Student: The site on this target, a thermonuclease family protein, includes a phenylalanine on a helix, an oily ring among polar neighbors. A nanobody is modelled against it, with residues numbered sequentially along each chain rather than by an antibody scheme.

Target: MTDETDLYFYKATVRRVVDGDTVDLDVDLGMKCHVHERIRFNNFDAPETYGVKKDSEEYQRGLAAKIELQTLLPVGREVFVKTFKDKTGKYGRYIAQIFTGGINVGEFMVSSGHEK

Starting nanobody: QVQLVESGGGLVQAGGSLRLSCAASGSIFRIVRAGWYRQAPGKERELVAAILETGFTFYADSVKGRFTISRDNAKNTVYLQMNSLKPEDTAVYYCNFRARESISSSGYYVSYWGKGTPVTVSS

The predicted pose of the binder on its target:
């Protein structure tokens, strides 16, 4: 258990889906330590809904992505999250992959045709 | 325009089986993912099963081993075989396709939803 890929893998609980590729999690770091973090998928980029006309194709695609993600990650769902060292301070978000029910959620979103 | 038509729902006794079908009408070029969702009264819609165009399948934990999703690409149809039904499977079942209408579309996929088919499992 000394491989770096064995690190940064945590149990978490979904607090809310922010948009099609951004999720707020309650991350269990162990040792009675929990943090609330906003994460973005490192392996998936959803169409935008912020600053886009609501009748546009991009808005509708982004809304479809958000709805799908909410369905996979309802509030209270227990998930696993793998975070990556490159937590740039530019945007105040961590990048990660999320796993539920044996599914890599970001890969499922891409394979389902939700990518930007 | 594309419309999805579900069929096969209804009332069934616990332990019974139903087979749902969902067919697309209209011009569809490519379906990258087809799936079934369900929504019970007072609950959030949940993914039940999905099948990618590659044939790879996903199932909710609550239905694994009891439900089987399949698709017939030539007919633009997806099926859900539901065996060993339980009262907690009672819901409206919705078909969903992620697809393009034609090769000349904007190059991205959109969601198409069926109107839903009710399934009631009595004890």
């Amino acid at each position: 258990m000394t491989d770096e890929t064995d690190l940064y893998f945590y149990k978490a609980t979904v607090r809310r889906v922010v948009d099609g590729d951004t999720v707020d999690l309650d991350v269990d770091l162990g040792m009675k330590c929990h943090v609330h973090e906003r994460i973005r998928f490192n392996n998936f980029d959803a169409p935008e809904t912020y600053g886009v006309k609501k009748d546009s194709e991009e808005y509708q695609r982004g809304l479809a992505a958000k709805i799908e993600l909410q369905t996979l990650l309802p509030v209270g769902r227990e998930v696993f999250v793998k975070t990556f060292k490159d937590k740039t301070g530019k945007y105040g978000r961590y990048i990660a992959q999320i796993f539920t029910g044996g599914i890599n959620v970001g890969e499922f979103m891409v394979s389902s045709g939700h990518e930007k | 325009q594309v419309q999805l038509v579900e069929s096969g729902g209804g009332l069934v006794q616990a332990g019974g089986s139903l087979r749902l079908s969902c067919a697309a009408s209209g011009s569809i070029f490519r379906i990258v993912r087809a799936g079934w969702y369900r929504q019970a009264p007072g609950k959030e819609r949940e993914l039940v099963a999905a099948i990618l165009e590659t044939g790879f399948t996903f199932y909710a934990d609550s239905v694994k081993g009891r439900f089987t999703i399949s698709r017939d690409n030539a007919k633009n149809t997806v099926y859900l075989q539901m065996n060993s039904l339980k009262p907690e499977d009672t819901a409206v079942y919705y078909c969903n396709f992620r697809a393009r209408e034609s090769i000349s579309s904007s190059g991205y996929y959109v969601s198409y939803w069926g109107k839903g088919t009710p399934v009631t499992v009595s004890s």

How does the binder sit?

Tutor: All structures and outcomes here are computed rather than measured, so real binding may differ. The binder's CDR2 covers that ring, Phe108, and the target's nearby Ile103 and Ser111. Arg33 in CDR1 forms a salt bridge with the target's Glu68, while CDR3 reaches the target's Glu57, Arg61 and Ser112 to His114.

Student: What happens when the binder's glutamate 53, in CDR2, changes to aspartate?

Tutor: The design underperforms the start in silico and is set aside. Glu53 has no steady contact with the target, yet the shorter acid leaves the binder without a reliable pose. The contacts don't explain why.

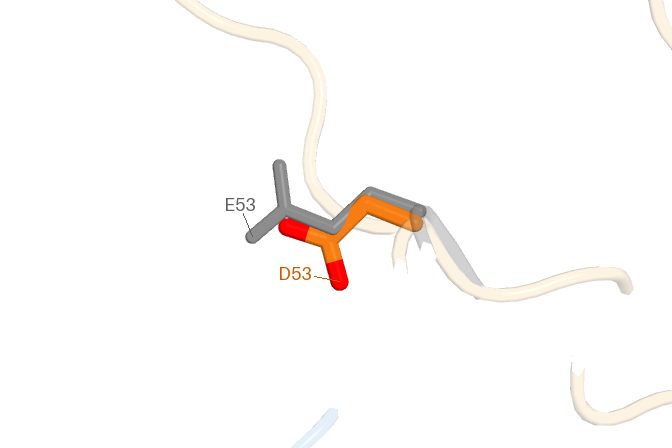
Glutamate 53 to aspartate, overlaid on the earlier pose, with the old side chain gray and the new one orange; target residues, blue in these close-ups, are too distant to appear. Here and below, any dashes link polar atoms that lie close in one sampled model; the description keeps to bonds found in a majority of the models.

Student: And phenylalanine 58 to methionine, also in CDR2?

Tutor: Predicted affinity rises, and this becomes the working design. Phe58 rests against the target's Ile103 and Phe108; Met58 keeps only Phe108, and the binder shifts. Its Arg33 gains contact with Phe108 and a hydrogen bond to the target's Ser112, and framework Tyr37 meets the target's Leu72, although hydrogen bonds to the target's Glu68 and Gly113 disappear. A flexible hydrophobic chain may let the surfaces settle together better.

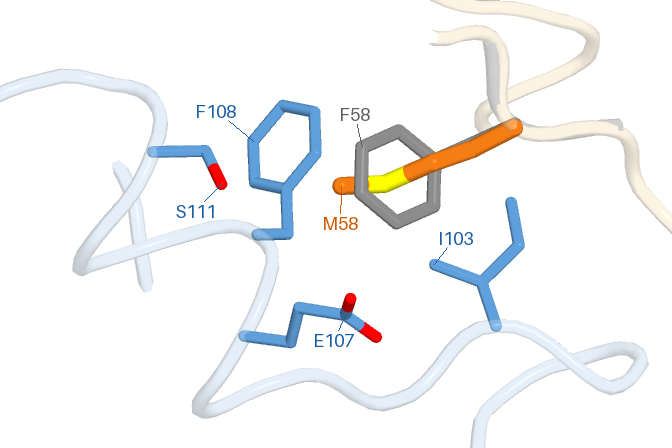
Phenylalanine 58 to methionine near the target's Ile103 and Phe108, with the old binder overlaid on the new pose.

Student: What about leucine 52 to glutamate in CDR2, with tyrosine 109 to threonine in CDR3?

Tutor: Predicted affinity falls sharply, so neither is kept. Leu52 lies against the target's Ser111, while Tyr109 has no steady partner in the working design. The variant has no dependable placement. Burying a charge at 52 could be costly, but the two effects can't be separated.

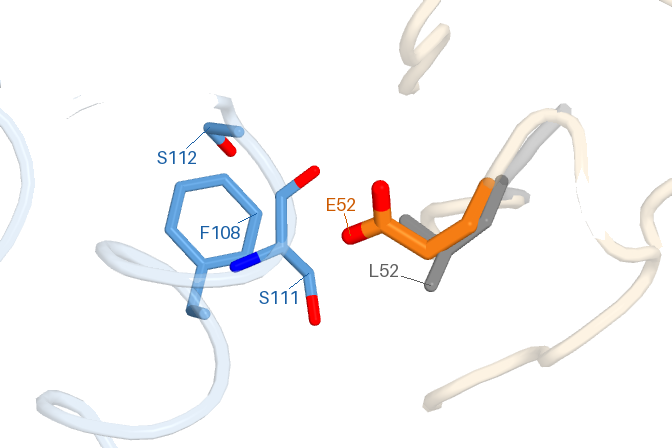
Leucine 52 to glutamate, overlaid on the earlier pose beside the target's Phe108, Ser111 and Ser112.

Student: Suppose the substitution is leucine 52 to isoleucine, alone.

Tutor: That outperforms the working design in silico and replaces it. Both side chains touch the target's Ser111, so no new contact accounts for the gain. Isoleucine is similarly hydrophobic but branches nearer the backbone, which may fit this spot better.

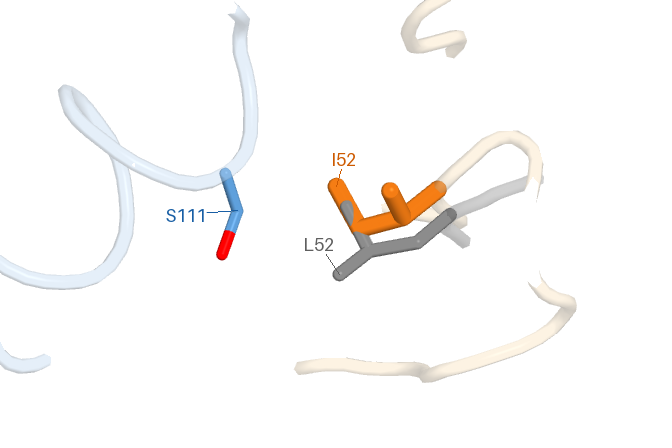
Leucine 52 to isoleucine beside the target's Ser111.

Student: How does methionine 58 to serine fare with asparagine 96 to threonine, in CDR3?

Tutor: It underperforms badly in silico and is dropped. Met58 covers the target's Phe108 and Asn96 only grazes its Glu68; afterward the binder's position is uncertain. A small polar serine would probably leave the ring poorly covered, though Thr96 may contribute.

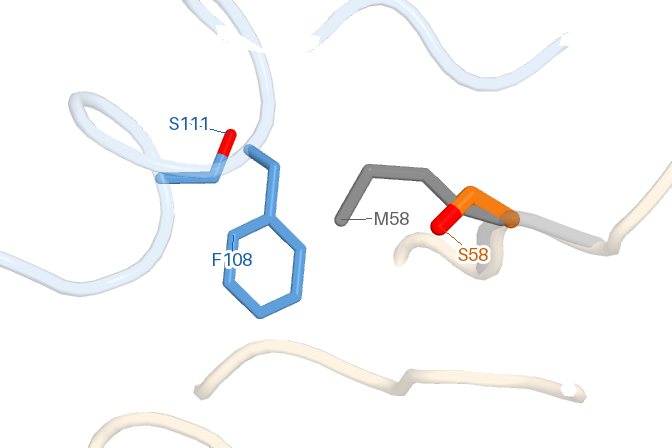
Methionine 58 to serine, overlaid on the earlier pose near the target's Phe108 and Ser111.

Student: What does alanine 50 to serine do in CDR2?

Tutor: Predicted affinity falls steeply, and alanine stays. Its methyl group sits against the target's Phe108, whereas with serine no convincing pose emerges. Just one hydroxyl is added, which suggests that this spot has little room or offers a polar group no partner.

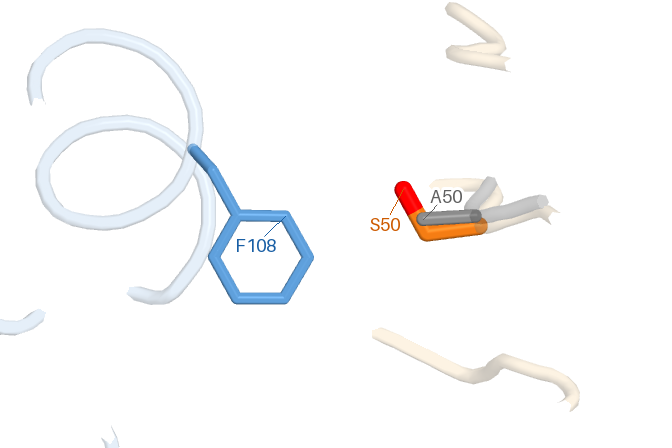
Alanine 50 to serine beside the target's Phe108.

Student: And arginine 33 to proline together with isoleucine 52 to phenylalanine?

Tutor: Predicted affinity is about level, so the working design stands. Arg33 engages the target's Glu68, Phe108 and Ser112; proline touches only Ser112. Phe52, however, extends beyond the target's Ser111 to Phe108 and Ser112. The binder's Arg98, in CDR3, leaves Ser112 and takes over the salt bridge with Glu68. These gains may offset the losses.

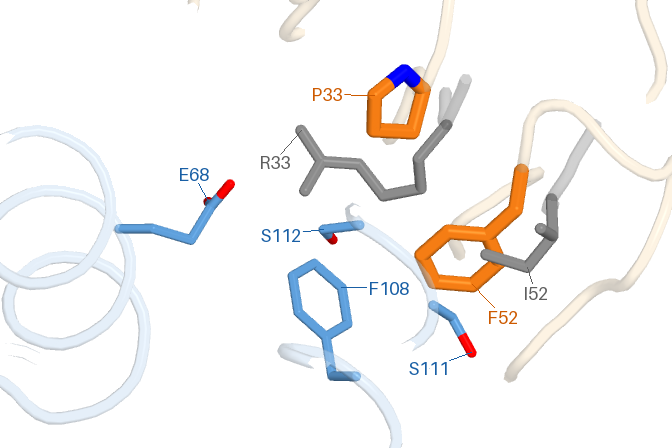
Arginine 33 to proline and isoleucine 52 to phenylalanine, with the target's Glu68, Phe108, Ser111 and Ser112.

Student: In CDR3, what about asparagine 96 to glycine with serine 106 to isoleucine?

Tutor: This design underperforms by a wide margin in silico and is discarded. Asn96 and Ser106 merely brush the target's Glu68 and Glu57, respectively, yet the variant finds no reliable pose. Glycine might loosen the loop's base, or isoleucine might suit the acidic surface poorly; such faint contacts can't settle it.

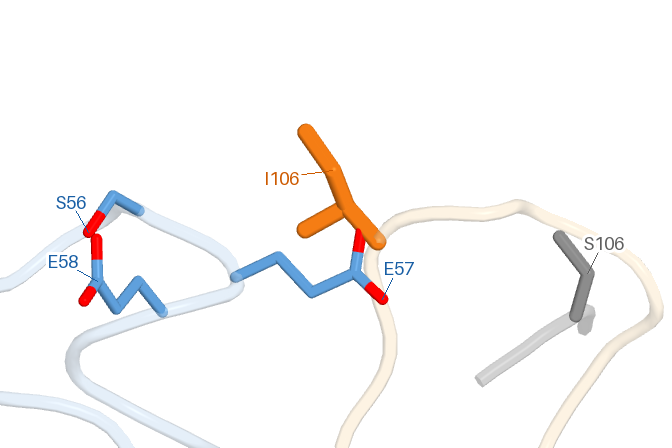
Serine 106 to isoleucine, overlaid on the earlier pose near the target's Ser56, Glu57 and Glu58.

Student: What follows from phenylalanine 56 to valine and tyrosine 59 to lysine, both in CDR2?

Tutor: A large fall in predicted affinity, so both are left behind. Phe56 skims the target's Glu107, and Val56 skims Ile103 and Phe108 instead. Tyr59 hardly reaches the target's Ile103, while Lys59 hydrogen-bonds through its backbone to the target's Arg77. The binder shifts, gaining some contacts, but its Arg33 loses Phe108 and the bond to Ser112, and its Tyr37 loses Leu72. Those contacts arrived with Met58, and undoing them may be the cost.

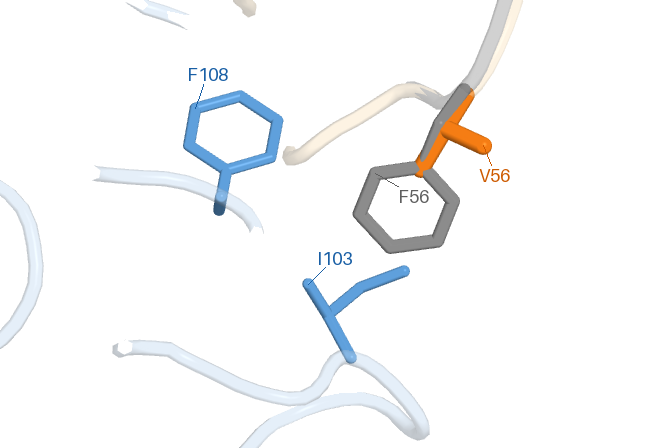
Phenylalanine 56 to valine near the target's Ile103 and Phe108, with the old binder overlaid on the new pose.

Student: How about valine 32 to isoleucine in CDR1, with tyrosine 108 to leucine in CDR3?

Tutor: Predicted affinity rises, and both enter the working design. Ile32 stays in light contact with the target's Ser111 and Ser112 and adds Gly113. The binder's Tyr108 by now only grazes the target's Glu57 and Gln60, whereas Leu108 nestles against Glu57 and Arg61. Charged residues have hydrocarbon stems that leucine can lean on, a plausible benefit, though neither substitution is isolated.

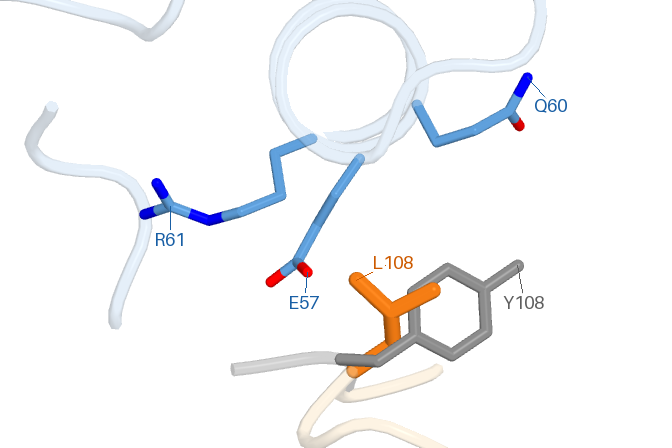
Tyrosine 108 to leucine beside the target's Glu57, Gln60 and Arg61.

Student: And arginine 33 to glycine by itself?

Tutor: Predicted affinity falls a long way, so arginine is retained. Glycine keeps none of its contacts with the target's Glu68, Phe108 and Ser112, and the binder's Leu108 slips from Glu57 and Arg61 to Gln60. The binder's Arg98 again picks up Glu68, so replacing the salt bridge seems insufficient. Filling the space probably matters too, as proline and Phe52 together may have done.

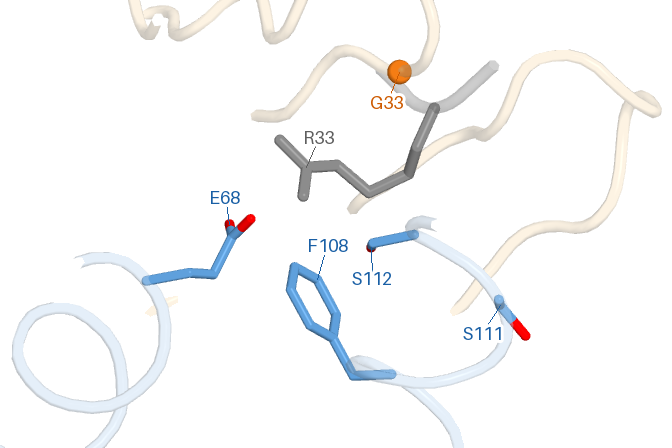
Arginine 33 to glycine, with the target's Glu68, Phe108, Ser111 and Ser112.

Student: What if position 58 reverts, methionine 58 to phenylalanine?

Tutor: Predicted affinity is essentially unchanged, and Met58 stays. The ring keeps the target's Phe108 and adds its Glu107 and Ser111, but the binder's Ala50 loses touch with Phe108. Methionine's earlier advantage apparently depends on the surrounding sequence.

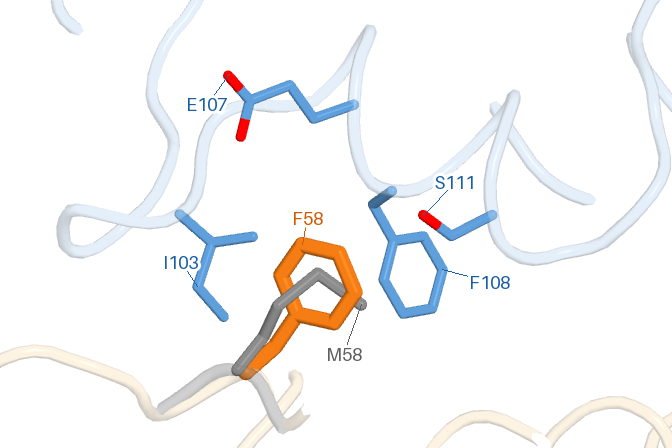
Methionine 58 to phenylalanine among the target's Ile103, Glu107, Phe108 and Ser111.

Student: What about arginine 33 to leucine, with the binder's serine 111 to aspartate in CDR3?

Tutor: In silico it underperforms severely, and neither is adopted. Arg33 pairs with the target's Glu68, which the binder's Ser111 lightly touches; the variant has no trustworthy pose. Removing a positive charge and adding a negative one near that glutamate could create repulsion, though the blame can't be apportioned.

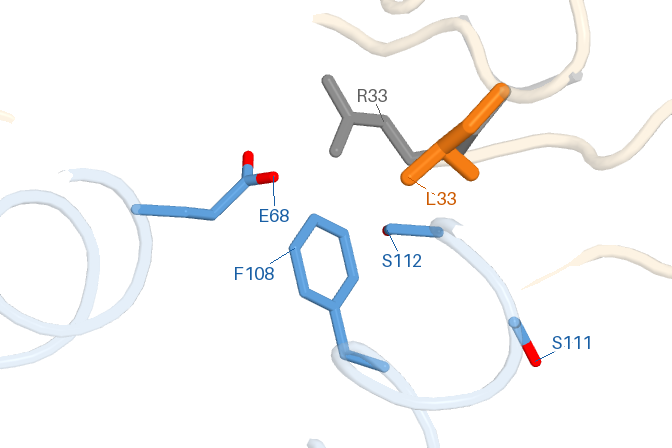
Arginine 33 to leucine, overlaid on the earlier pose with the target's Glu68, Phe108, Ser111 and Ser112.

Student: And threonine 57 to isoleucine in CDR2, with glycine 107 to arginine in CDR3?

Tutor: The pair outperforms the working design in silico and is carried forward. Neither Thr57 nor Ile57 holds a steady contact, nor does Gly107. Arg107, however, hydrogen-bonds through its backbone to the target's Glu57, bonds to the backbone of the target's Glu115, and lies along the target's Arg61 despite their like charges. The binder's Ser106 also gains a hydrogen bond to Glu57, and its Leu108 adds the target's Gln60. This suggests a better anchored CDR3, although Ile57 could help indirectly.

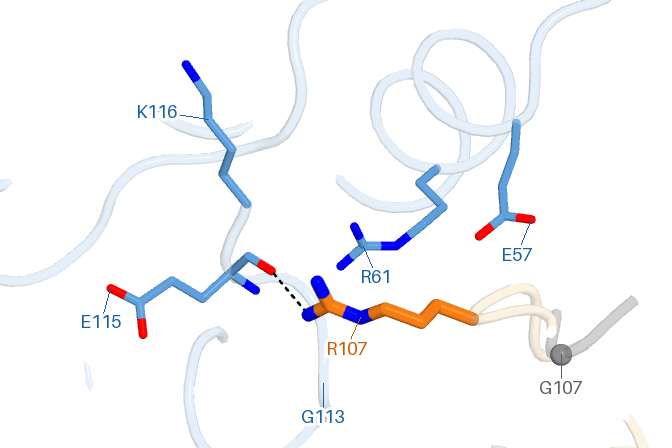
Glycine 107 to arginine, with the target's Glu57, Arg61 and Glu115.

Student: How does isoleucine 32 to valine do with phenylalanine 56 to glutamate?

Tutor: Predicted affinity falls, and the working design is unchanged. Val32 brushes only the target's Ser112, giving up Ser111 and Gly113. Phe56, now resting on the target's Glu107, gives way to a glutamate that hydrogen-bonds to Ser111, and the binder's Leu108 loses Arg61. Lost packing, or an acid near Glu107, may outweigh the new bond.

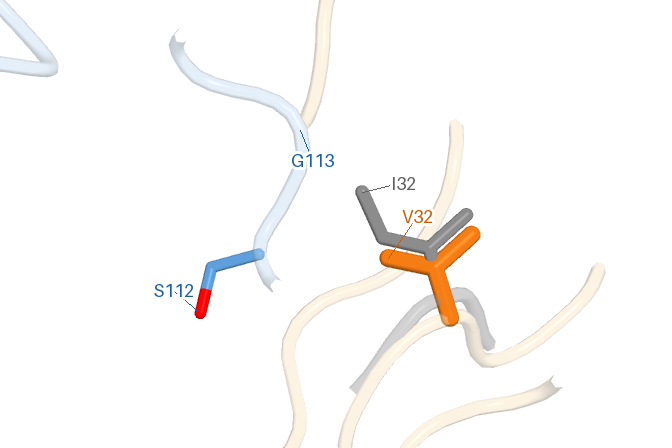
Isoleucine 32 to valine near the target's Ser112 and Gly113.

Student: What about isoleucine 52 to arginine with arginine 107 to lysine?

Tutor: It underperforms heavily in silico and is not kept. Ile52 touches the target's Ser111, and Arg107 links its Glu57, Arg61 and Glu115; with the substitutions, no pose is dependable. A long charged chain may not suit position 52, and lysine lacks arginine's flat, hydrogen-bonding head. Either could be responsible.

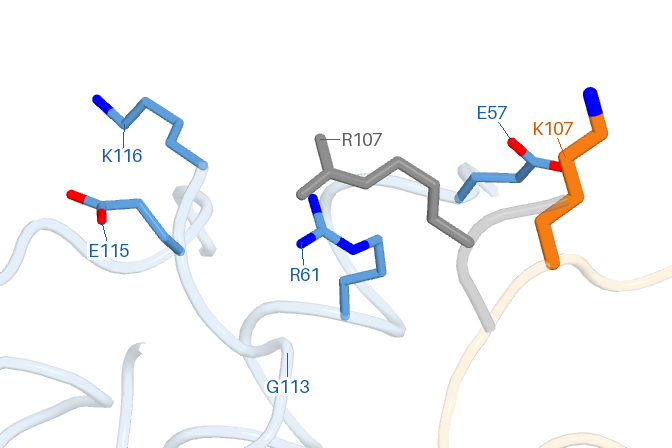
Arginine 107 to lysine, with the target's Glu57, Arg61 and Glu115.

Student: Which design comes out best overall?

Tutor: The working design carrying Ile32, Ile52, Ile57, Met58, Arg107 and Leu108. It far outperforms the start in silico, with a confidently predicted interface.

Its sequence: QVQLVESGGGLVQAGGSLRLSCAASGSIFRIIRAGWYRQAPGKERELVAAIIETGFIMYADSVKGRFTISRDNAKNTVYLQMNSLKPEDTAVYYCNFRARESISSSRLYVSYWGKGTPVTVSS

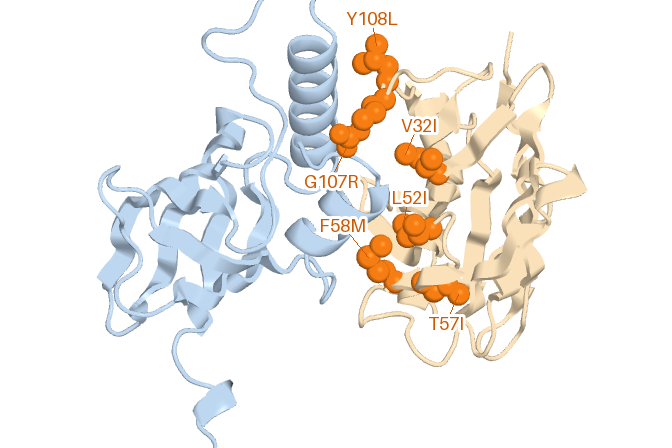
The whole final complex, target pale blue and binder pale orange, with side chains that differ from the start as orange spheres.

Student: So what does this target want from a binder?

Tutor: The predictions favor hydrophobic cover around the target's Phe108: a small alanine at binder position 50, methionine or phenylalanine at 58, and isoleucine at 52 against the neighboring Ser111. The binder's Phe56 and framework Leu47 and Tyr37 extend that packing. They also favor arginine at 33, which joins the target's Glu68, Phe108 and Ser112, although proline there with Phe52 does about as well. In CDR3, the favored arrangement has Arg98 at the target's Ser112 and His114, and Ser106, Arg107 and Leu108 at the helix bearing Glu57 and Arg61.

The clearest things to avoid are serine at 50 and glycine at 33, with a smaller predicted penalty for aspartate at 53. On the weaker evidence of paired substitutions, the predictions also disfavor charge at 52, serine at 58, replacing Phe56 or Asn96, and added negative charge near the target's Glu68.